# Designing a minibinder against the HicB antitoxin of Haemophilus parahaemolyticus

The target was a HicB family antitoxin from a type II toxin-antitoxin system of Haemophilus parahaemolyticus, possibly a single domain of the protein.

Target sequence: MIFTVGVETPDNEDTAYGMIVPALCQLNYGCFSAADEVKDLLPMVTEAIEGNLEIMAEENFDITSIVDKGYAHYKNDPEYANFDSWLLVDIDITPYLKESHKIEISVPDYLLQRIDRRINAMGNVYQDRSRFFATAAHRELYAHSNKEM

Starting binder, 93 residues: MVKIFDFELGDVSIQIELEDDKIFVRLYDDKGLLAIVRTDPKKQAELKFKLPKGSDFVIRFKSKRHIQIEVDGYDLDVKIDDDDDEPKVELIE

Predicted complex (target, then binder):
């Protein structure tokens, strides 16, 4: 899975680089790190992301539901204006996955046809029906968080 | 050796974990985990972030054993001595 990482360059030699992972910060799993030198950026942020993924897996969070919106989205967000450089970090998420369960569900034919049209139109977002339902369920759970208290 | 220190600041809880000289800072609210900072800088570091509820969060690493945190109008200064497993903690206005 690709994670976009914001990097804040220090303004003096006594200050380290700061790093943020917006995809995790926008889920209640904020992810931050710091590194003394440029060569340390990748190993330090990799350890931070993997550590967060481990905790998320222990809390039964569905790691496959994480959405990275891309550096173009984050670099243009005023909330991240102080991050002057961006990294793309590829993390093997396999160790943090729960085994998927196969379930059978009944869906009205008219609704299923609409779903299939959406999958075909947005194949870069939805690879199949299983991905569509997982994404939709995640959005429903977070969109109505005040009802799930 | 792993050492864990817990602090409560209003509705926010902060846990600082030392693991093989690495520093892990965890921030919680009443709903659960909000953020984790994982780092081992030899230099100073400052991280600023806006929490999902709109509050600003600032964490400063003055050294591996001196951490300052600003959240929800609270200022926390934590100093951890090598010879004493108890942190020295001050609330700063």
């Amino acid at each position: 899975m690709i994670f976009t990482v914001g990097v804040e360059t220090p303004d003096n030699e006594d200050t380290a680089y700061g790093m943020i992972v917006p995809a995790l910060c926008q889920l209640n799993y904020g992810c931050f790190s710091a590194a003394d030198e440029v060569k340390d950026l990748l190993p330090m942020v990799t350890e931070a992301i993997e550590g967060n993924l481990e905790i998320m897996a222990e809390e039964n969070f569905d790691i496959t539901s994480i959405v990275d919106k891309g550096y173009a989205h984050y670099k243009n967000d005023p909330e991240y204006a102080n991050f002057d450089s961006w990294l793309l970090v590829d993390i093997d998420i396999t160790p943090y996955l729960k085994e998927s369960h196969k379930i059978e569900i009944s869906v009205p034919d008219y609704l299923l046809q609409r779903i299939d049209r959406r999958i075909n139109a947005m194949g870069n977002v939805y690879q199949d029906r299983s991905r569509f339902f997982a994404t939709a369920a995640h959005r429903e759970l977070y969109a109505h968080s005040n009802k799930e208290m | 050796m792993v050492k864990i220190f817990d602090f409560e600041l209003g509705d926010v809880s902060i846990q600082i974990e030392l693991e093989d000289d690495k520093i892990f800072v965890r921030l919680y609210d009443d709903k659960g985990l909000l953020a984790i900072v994982r780092t081992d800088p030899k230099k100073q570091a400052e991280l600023k972030f806006k929490l999902p509820k709109g509050s600003d969060f600032v964490i400063r690493f003055k050294s591996k054993r001196h951490i300052q945190i600003e959240v929800d109008g609270y200022d926390l200064d934590v100093k951890i001595d090598d010879d004493d497993d108890e942190p020295k903690v001050e609330l700063i206005e």

The target's site comprised an exposed strand from G30 to A35, a neighbouring helix presenting M44, E47, A48, G51, N52, I55 and E59, and loops carrying E13 to A16, Y29 and D36. The binder's fourth strand lay alongside the target strand, joined to it by backbone hydrogen bonds.

All structures and binding effects here were computed, not measured. Each round made one replacement in the binder and compared it with the reference, the best design up to that point.

## Round 1: P41T

For P41T, predicted binding to the target was much higher. In the loop after the binder's fourth strand, proline had only grazed target A16 and D36. Threonine packed against target A34 and hydrogen-bonded to D36. Its small side chain, offering both a methyl and a hydroxyl, probably suited this junction of nonpolar and acidic surface.

The effects spread further. Binder L33 gained a backbone hydrogen bond to target E59, and binder R38 a salt bridge to target E47. Binder I36 took over from R38 against target G51, while binder A35 left target F32 and binder K43 lost its backbone bond to target D36. Removing proline's constraint may have let the whole strand settle differently. This design became the reference.

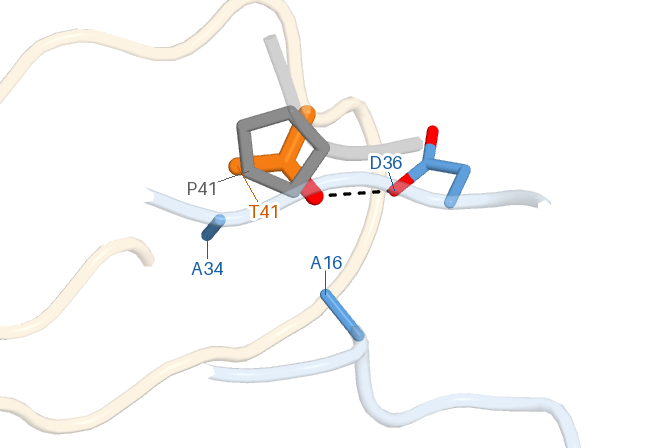
P41T near target A16, A34 and D36, with the old binder laid onto the new pose; close-ups show the old side chain gray, the new one orange and target residues blue. Each close-up shows one of several predicted models, with close polar atoms joined by dashes; only those that persist from model to model count as bonds in the text.

## Round 2: L33I

The L33I change was predicted to hurt binding. Early in the fourth strand, leucine had packed against target Y29 and I55, with its backbone bonded to target E59. Isoleucine kept only the I55 contact, and small gains and losses elsewhere did not compensate. Branching next to the backbone may have fitted this spot poorly. The reference kept L33.

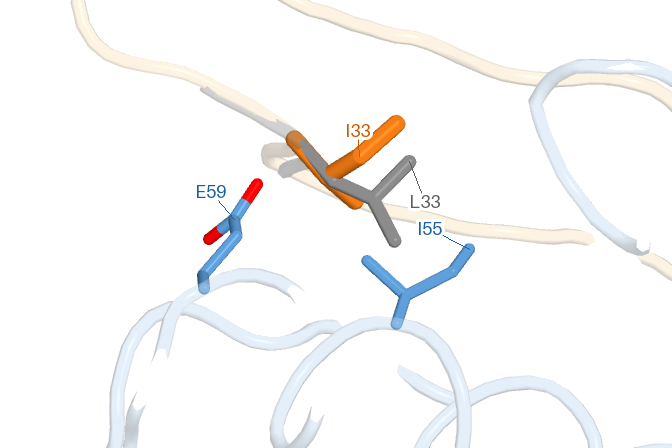
L33I near target I55 and E59, with the old binder laid onto the new pose.

## Round 3: I4M

With I4M, the modelled interaction was undisturbed. Isoleucine in the binder's first strand had touched S145 and N146 near the target's C-terminus, whereas methionine found no lasting partner. These outlying contacts appeared dispensable, and the replacement was not kept.

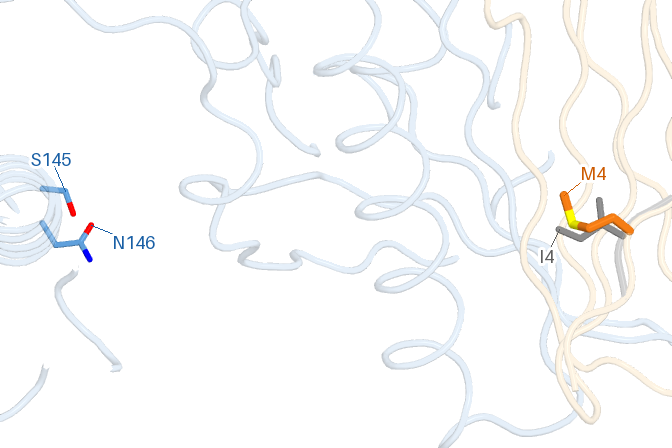
I4M with target S145 and N146.

## Round 4: R38A

For R38A, predicted binding was higher. Alanine, in the fourth strand, preserved arginine's hydrogen bonds from the backbone to target F32 and S33 and its packing against target E47 and A48, but gave up the E47 salt bridge. Binder K22 gained contact with target M44, and binder D40 came close to the like-charged target D40.

A lost salt bridge and a possible repulsion did not explain the improvement. One possibility was that a methyl group fitted against the helix more easily than a long, flexible arginine. P41T/R38A became the reference.

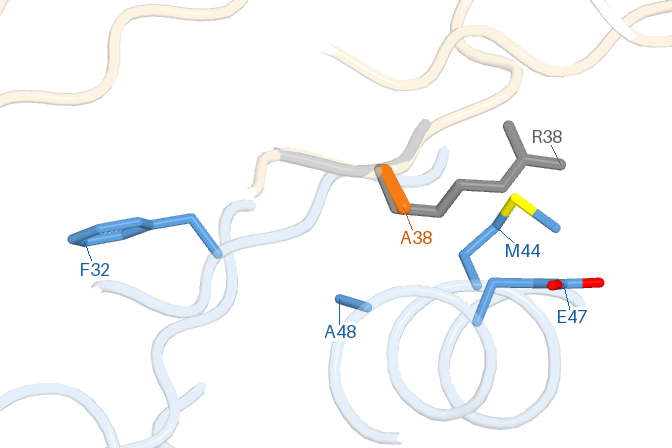
R38A with target F32, M44, E47 and A48.

## Round 5: I36L

The I36L change was neutral for predicted binding. In the middle of the fourth strand, both residues formed backbone hydrogen bonds with target G30 and F32 and packed against target G51 and N52. Leucine also reached target A48, to no evident benefit, so I36 stayed.

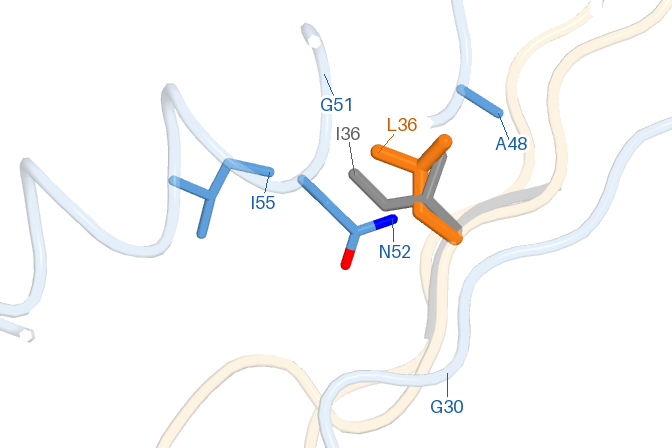
I36L with target G30, A48, G51, N52 and I55.

## Round 6: V37I

With V37I, the computed interaction was undisturbed. Both side chains packed against target F32 from the fourth strand. Each is hydrophobic and well suited to a strand, and the extra carbon found no new partner. V37 was retained.

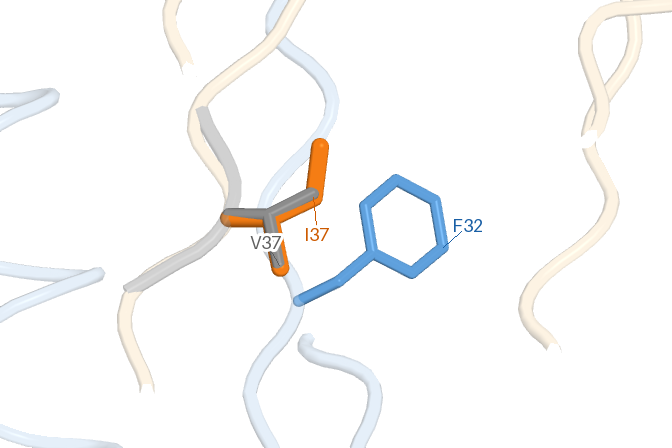
V37I with target F32.

## Round 7: I36Y

For I36Y, predicted binding held steady. Tyrosine kept the backbone pairing and extended the packing from target G51 and N52 to A48 and I55, while binder R26 also met target I55. The helix face accommodated a ring, but broader coverage brought no advantage and the reference stood.

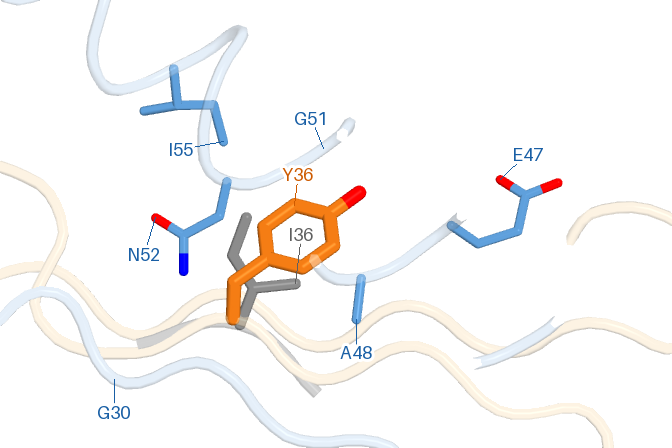
I36Y with target G30, E47, A48, G51, N52 and I55.

## Round 8: K22D

The K22D change was modelled as neutral for binding. Lysine in the third strand had packed against target M44 and formed a salt bridge with target E47. Aspartate lost both and put a negative charge near E47. Tolerance of this reversal suggested that the ion pair mattered little, perhaps because water screened it. K22 remained.

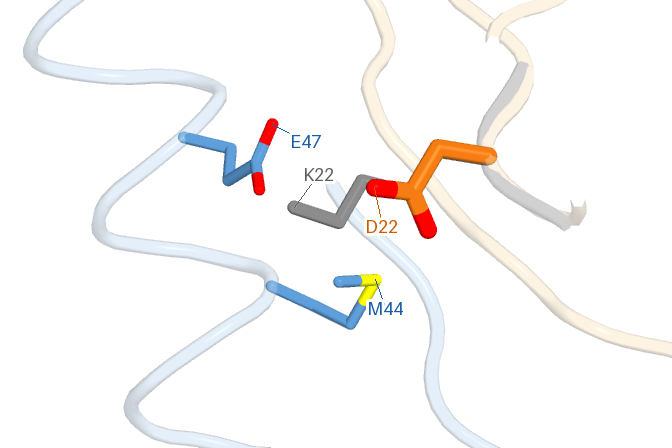
K22D with target M44 and E47.

## Round 9: F24S

F24S left the predicted interaction undisturbed. Phenylalanine, also in the third strand, had rested against target E47. Serine made no consistent target contact, although binder F49 picked up target C25. The ring seemed to contribute little against the glutamate, and the reference was unchanged.

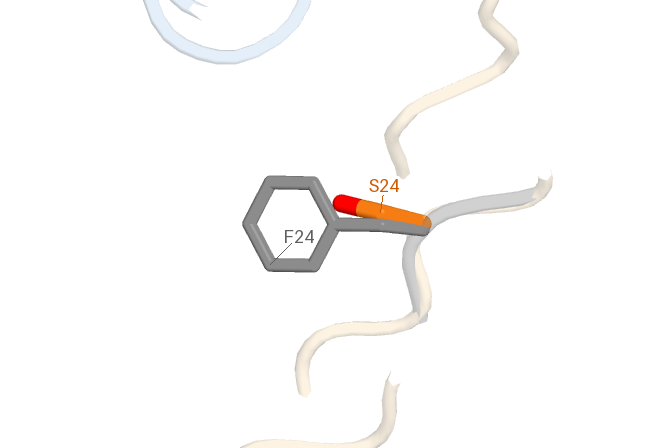
F24S, with the old binder laid onto the new pose and no target residue near enough to draw.

## Round 10: Y28F

For Y28F, computed binding was steady. Tyrosine in the third strand had only brushed target I55, and phenylalanine packed against it. Removing the hydroxyl made a reasonable hydrophobic match, but not one that displaced the reference.

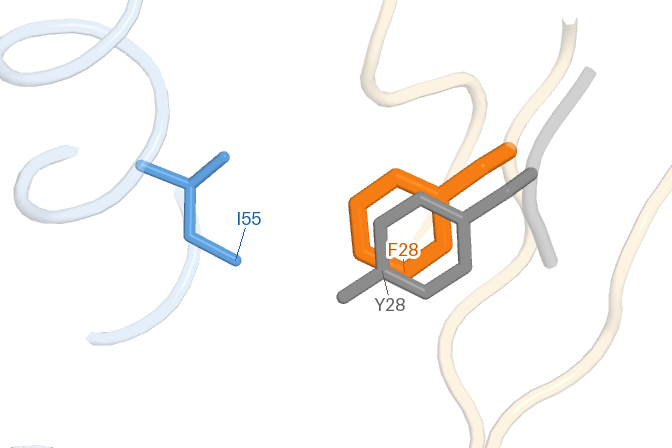
Y28F with target I55.

## Round 11: Y28M

The Y28M change was predicted to be neutral. Methionine lost even tyrosine's faint touch on target I55. Since neither more nor less contact had mattered, position 28 appeared peripheral. Y28 stayed.

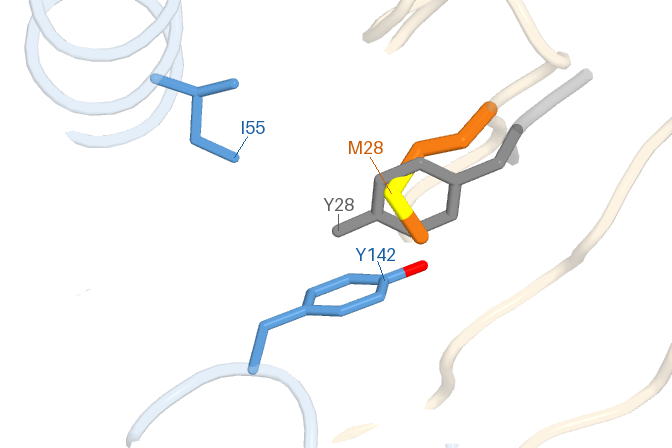
Y28M with target I55 and Y142.

## Round 12: F24R

With F24R, the modelled interaction was undisturbed. Arginine exchanged the ring's packing on target E47 for a salt bridge, while binder K22 lost contact with target M44. Complementing the glutamate's charge gave no net gain, so F24 was kept.

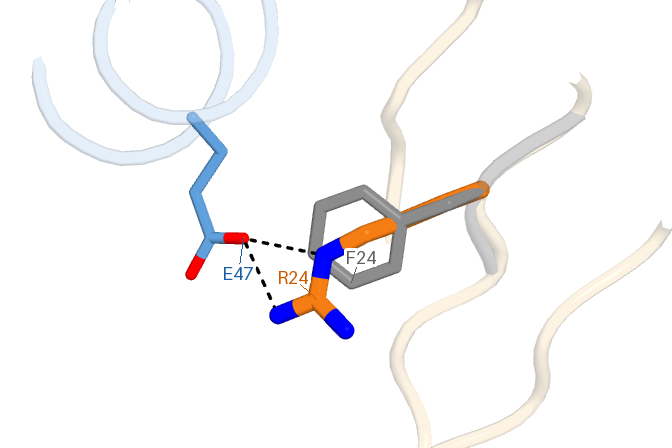
F24R with target E47.

## Round 13: L33F

For L33F, predicted binding was steady. Phenylalanine reproduced leucine's contacts in the current reference: packing on target Y29, N52 and I55, and the backbone bond to target E59. Binder R26 and I36 gained contacts with target I55 and C31, respectively. Unlike isoleucine, both leucine and phenylalanine branch one carbon farther from the backbone, which may have let them reach Y29. L33 was retained.

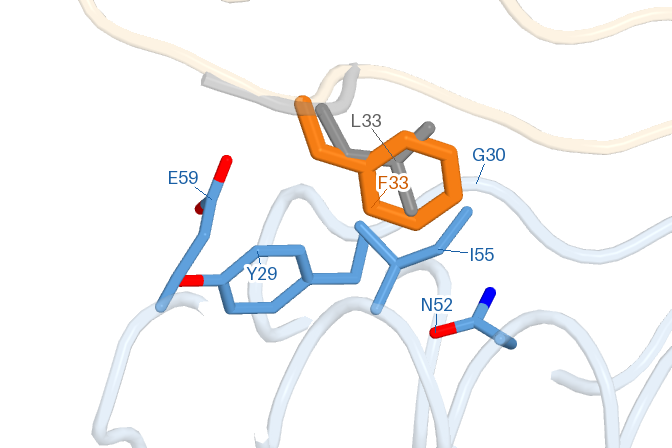
L33F near target Y29, G30, N52, I55 and E59, with the old binder laid onto the new pose.

## Round 14: F24K

The F24K change was neutral for computed binding. Like arginine, lysine replaced the packing on target E47 with a salt bridge, this time with no losses elsewhere. Pairing with E47 again appeared to be worth little, and the reference stood.

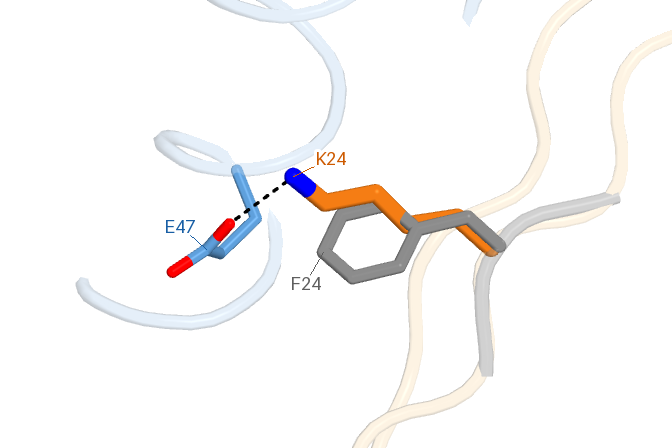
F24K with target E47.

## Round 15: I36E

I36E left the predicted interaction undisturbed. Glutamate kept the backbone pairing and the contact with target G51, and hydrogen-bonded to the backbone of target N52 instead of packing on it. Binder R26 gained target I55, while binder F24 and L33 lost target E47 and N52, respectively. With aliphatic, aromatic and acidic residues all tolerated, position 36 probably contributed mainly through its backbone. I36 stayed.

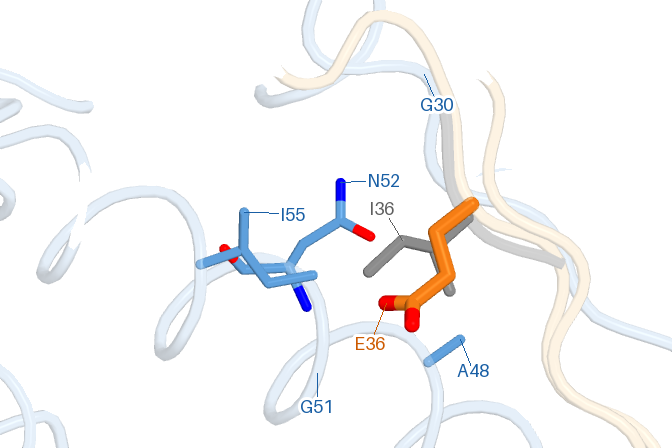
I36E with target G30, A48, G51, N52 and I55.

## Round 16: A45H

For A45H, modelled binding was steady. Alanine in the fifth strand had lightly touched target A16 and A34, and histidine touched A16 and G18 just as lightly. The larger side chain found no firm partner and was not adopted.

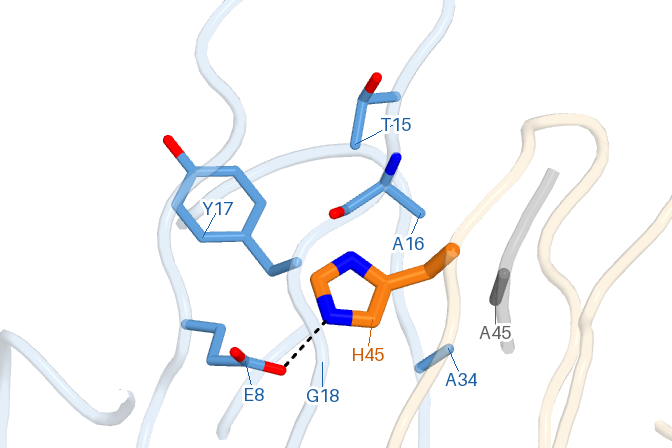
A45H with target E8, T15, A16, Y17, G18 and A34.

## Round 17: F24A

The F24A change was predicted to be neutral. Alanine lost the ring's contact with target E47, and binder K22 came away from target M44. As with serine, a small residue seemed sufficient. The reference kept F24.

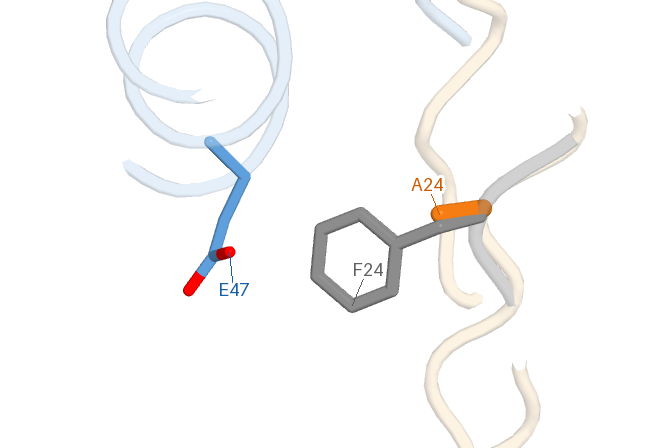
F24A with target E47.

## Round 18: F24L

With F24L, the computed interaction was undisturbed. Leucine did not maintain phenylalanine's packing on target E47, so a hydrophobic side chain without that contact did as well as the small and basic ones. The replacement was not kept.

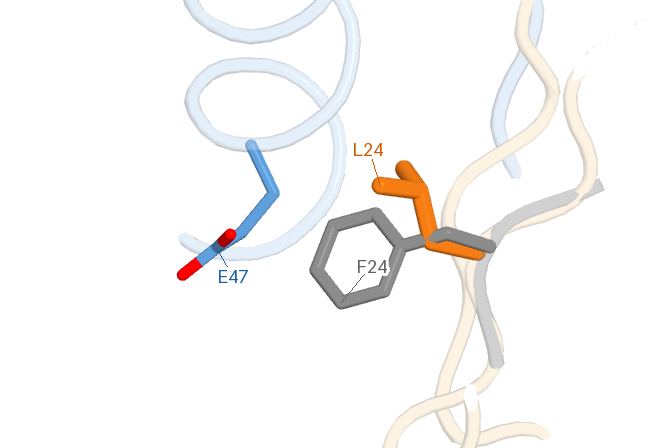
F24L with target E47.

## The resulting design and the target's preferences

The best design was P41T/R38A. Its predicted binding was far better than that of the starting binder, and its interface was modelled with confidence.

Final sequence: MVKIFDFELGDVSIQIELEDDKIFVRLYDDKGLLAIVATDTKKQAELKFKLPKGSDFVIRFKSKRHIQIEVDGYDLDVKIDDDDDEPKVELIE

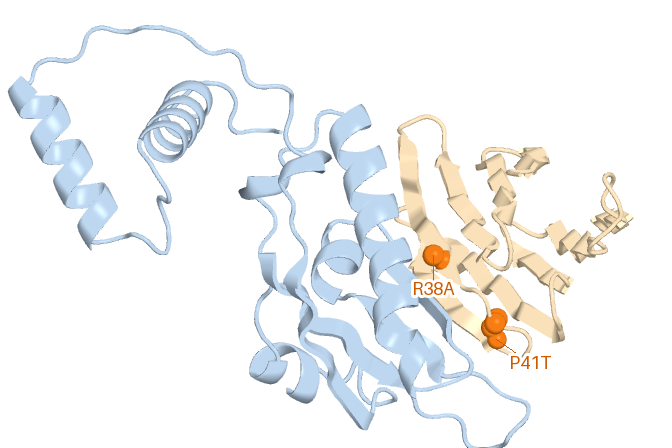
The whole final complex, with the target pale blue, the binder pale orange and side chains that differ from the start as orange spheres.

The predictions favored a binder built around strand pairing, with the backbone of binder residues 34, 36 and 38 bonded to target G30 and F32. Binder V37 and F49 covered target F32, and the binder loop from K42 to Q44 held target E13 to A16 and D36. Of those covering and loop residues, only V37 was varied, and isoleucine served equally well.

Three binder positions showed preferences. Position 41 favored threonine, which could hydrogen-bond to target D36, over proline. Position 38 favored a small alanine over arginine against the target helix. Position 33 accepted leucine or phenylalanine, both reaching target Y29 and I55 while keeping the backbone bond to E59.

Binder positions 4, 22, 24, 28, 36 and 45 tolerated everything tried, and neither extra helix packing nor salt bridges to target E47 improved predicted binding. The choices to avoid, according to the predictions, were proline at 41, arginine at 38 and isoleucine at 33.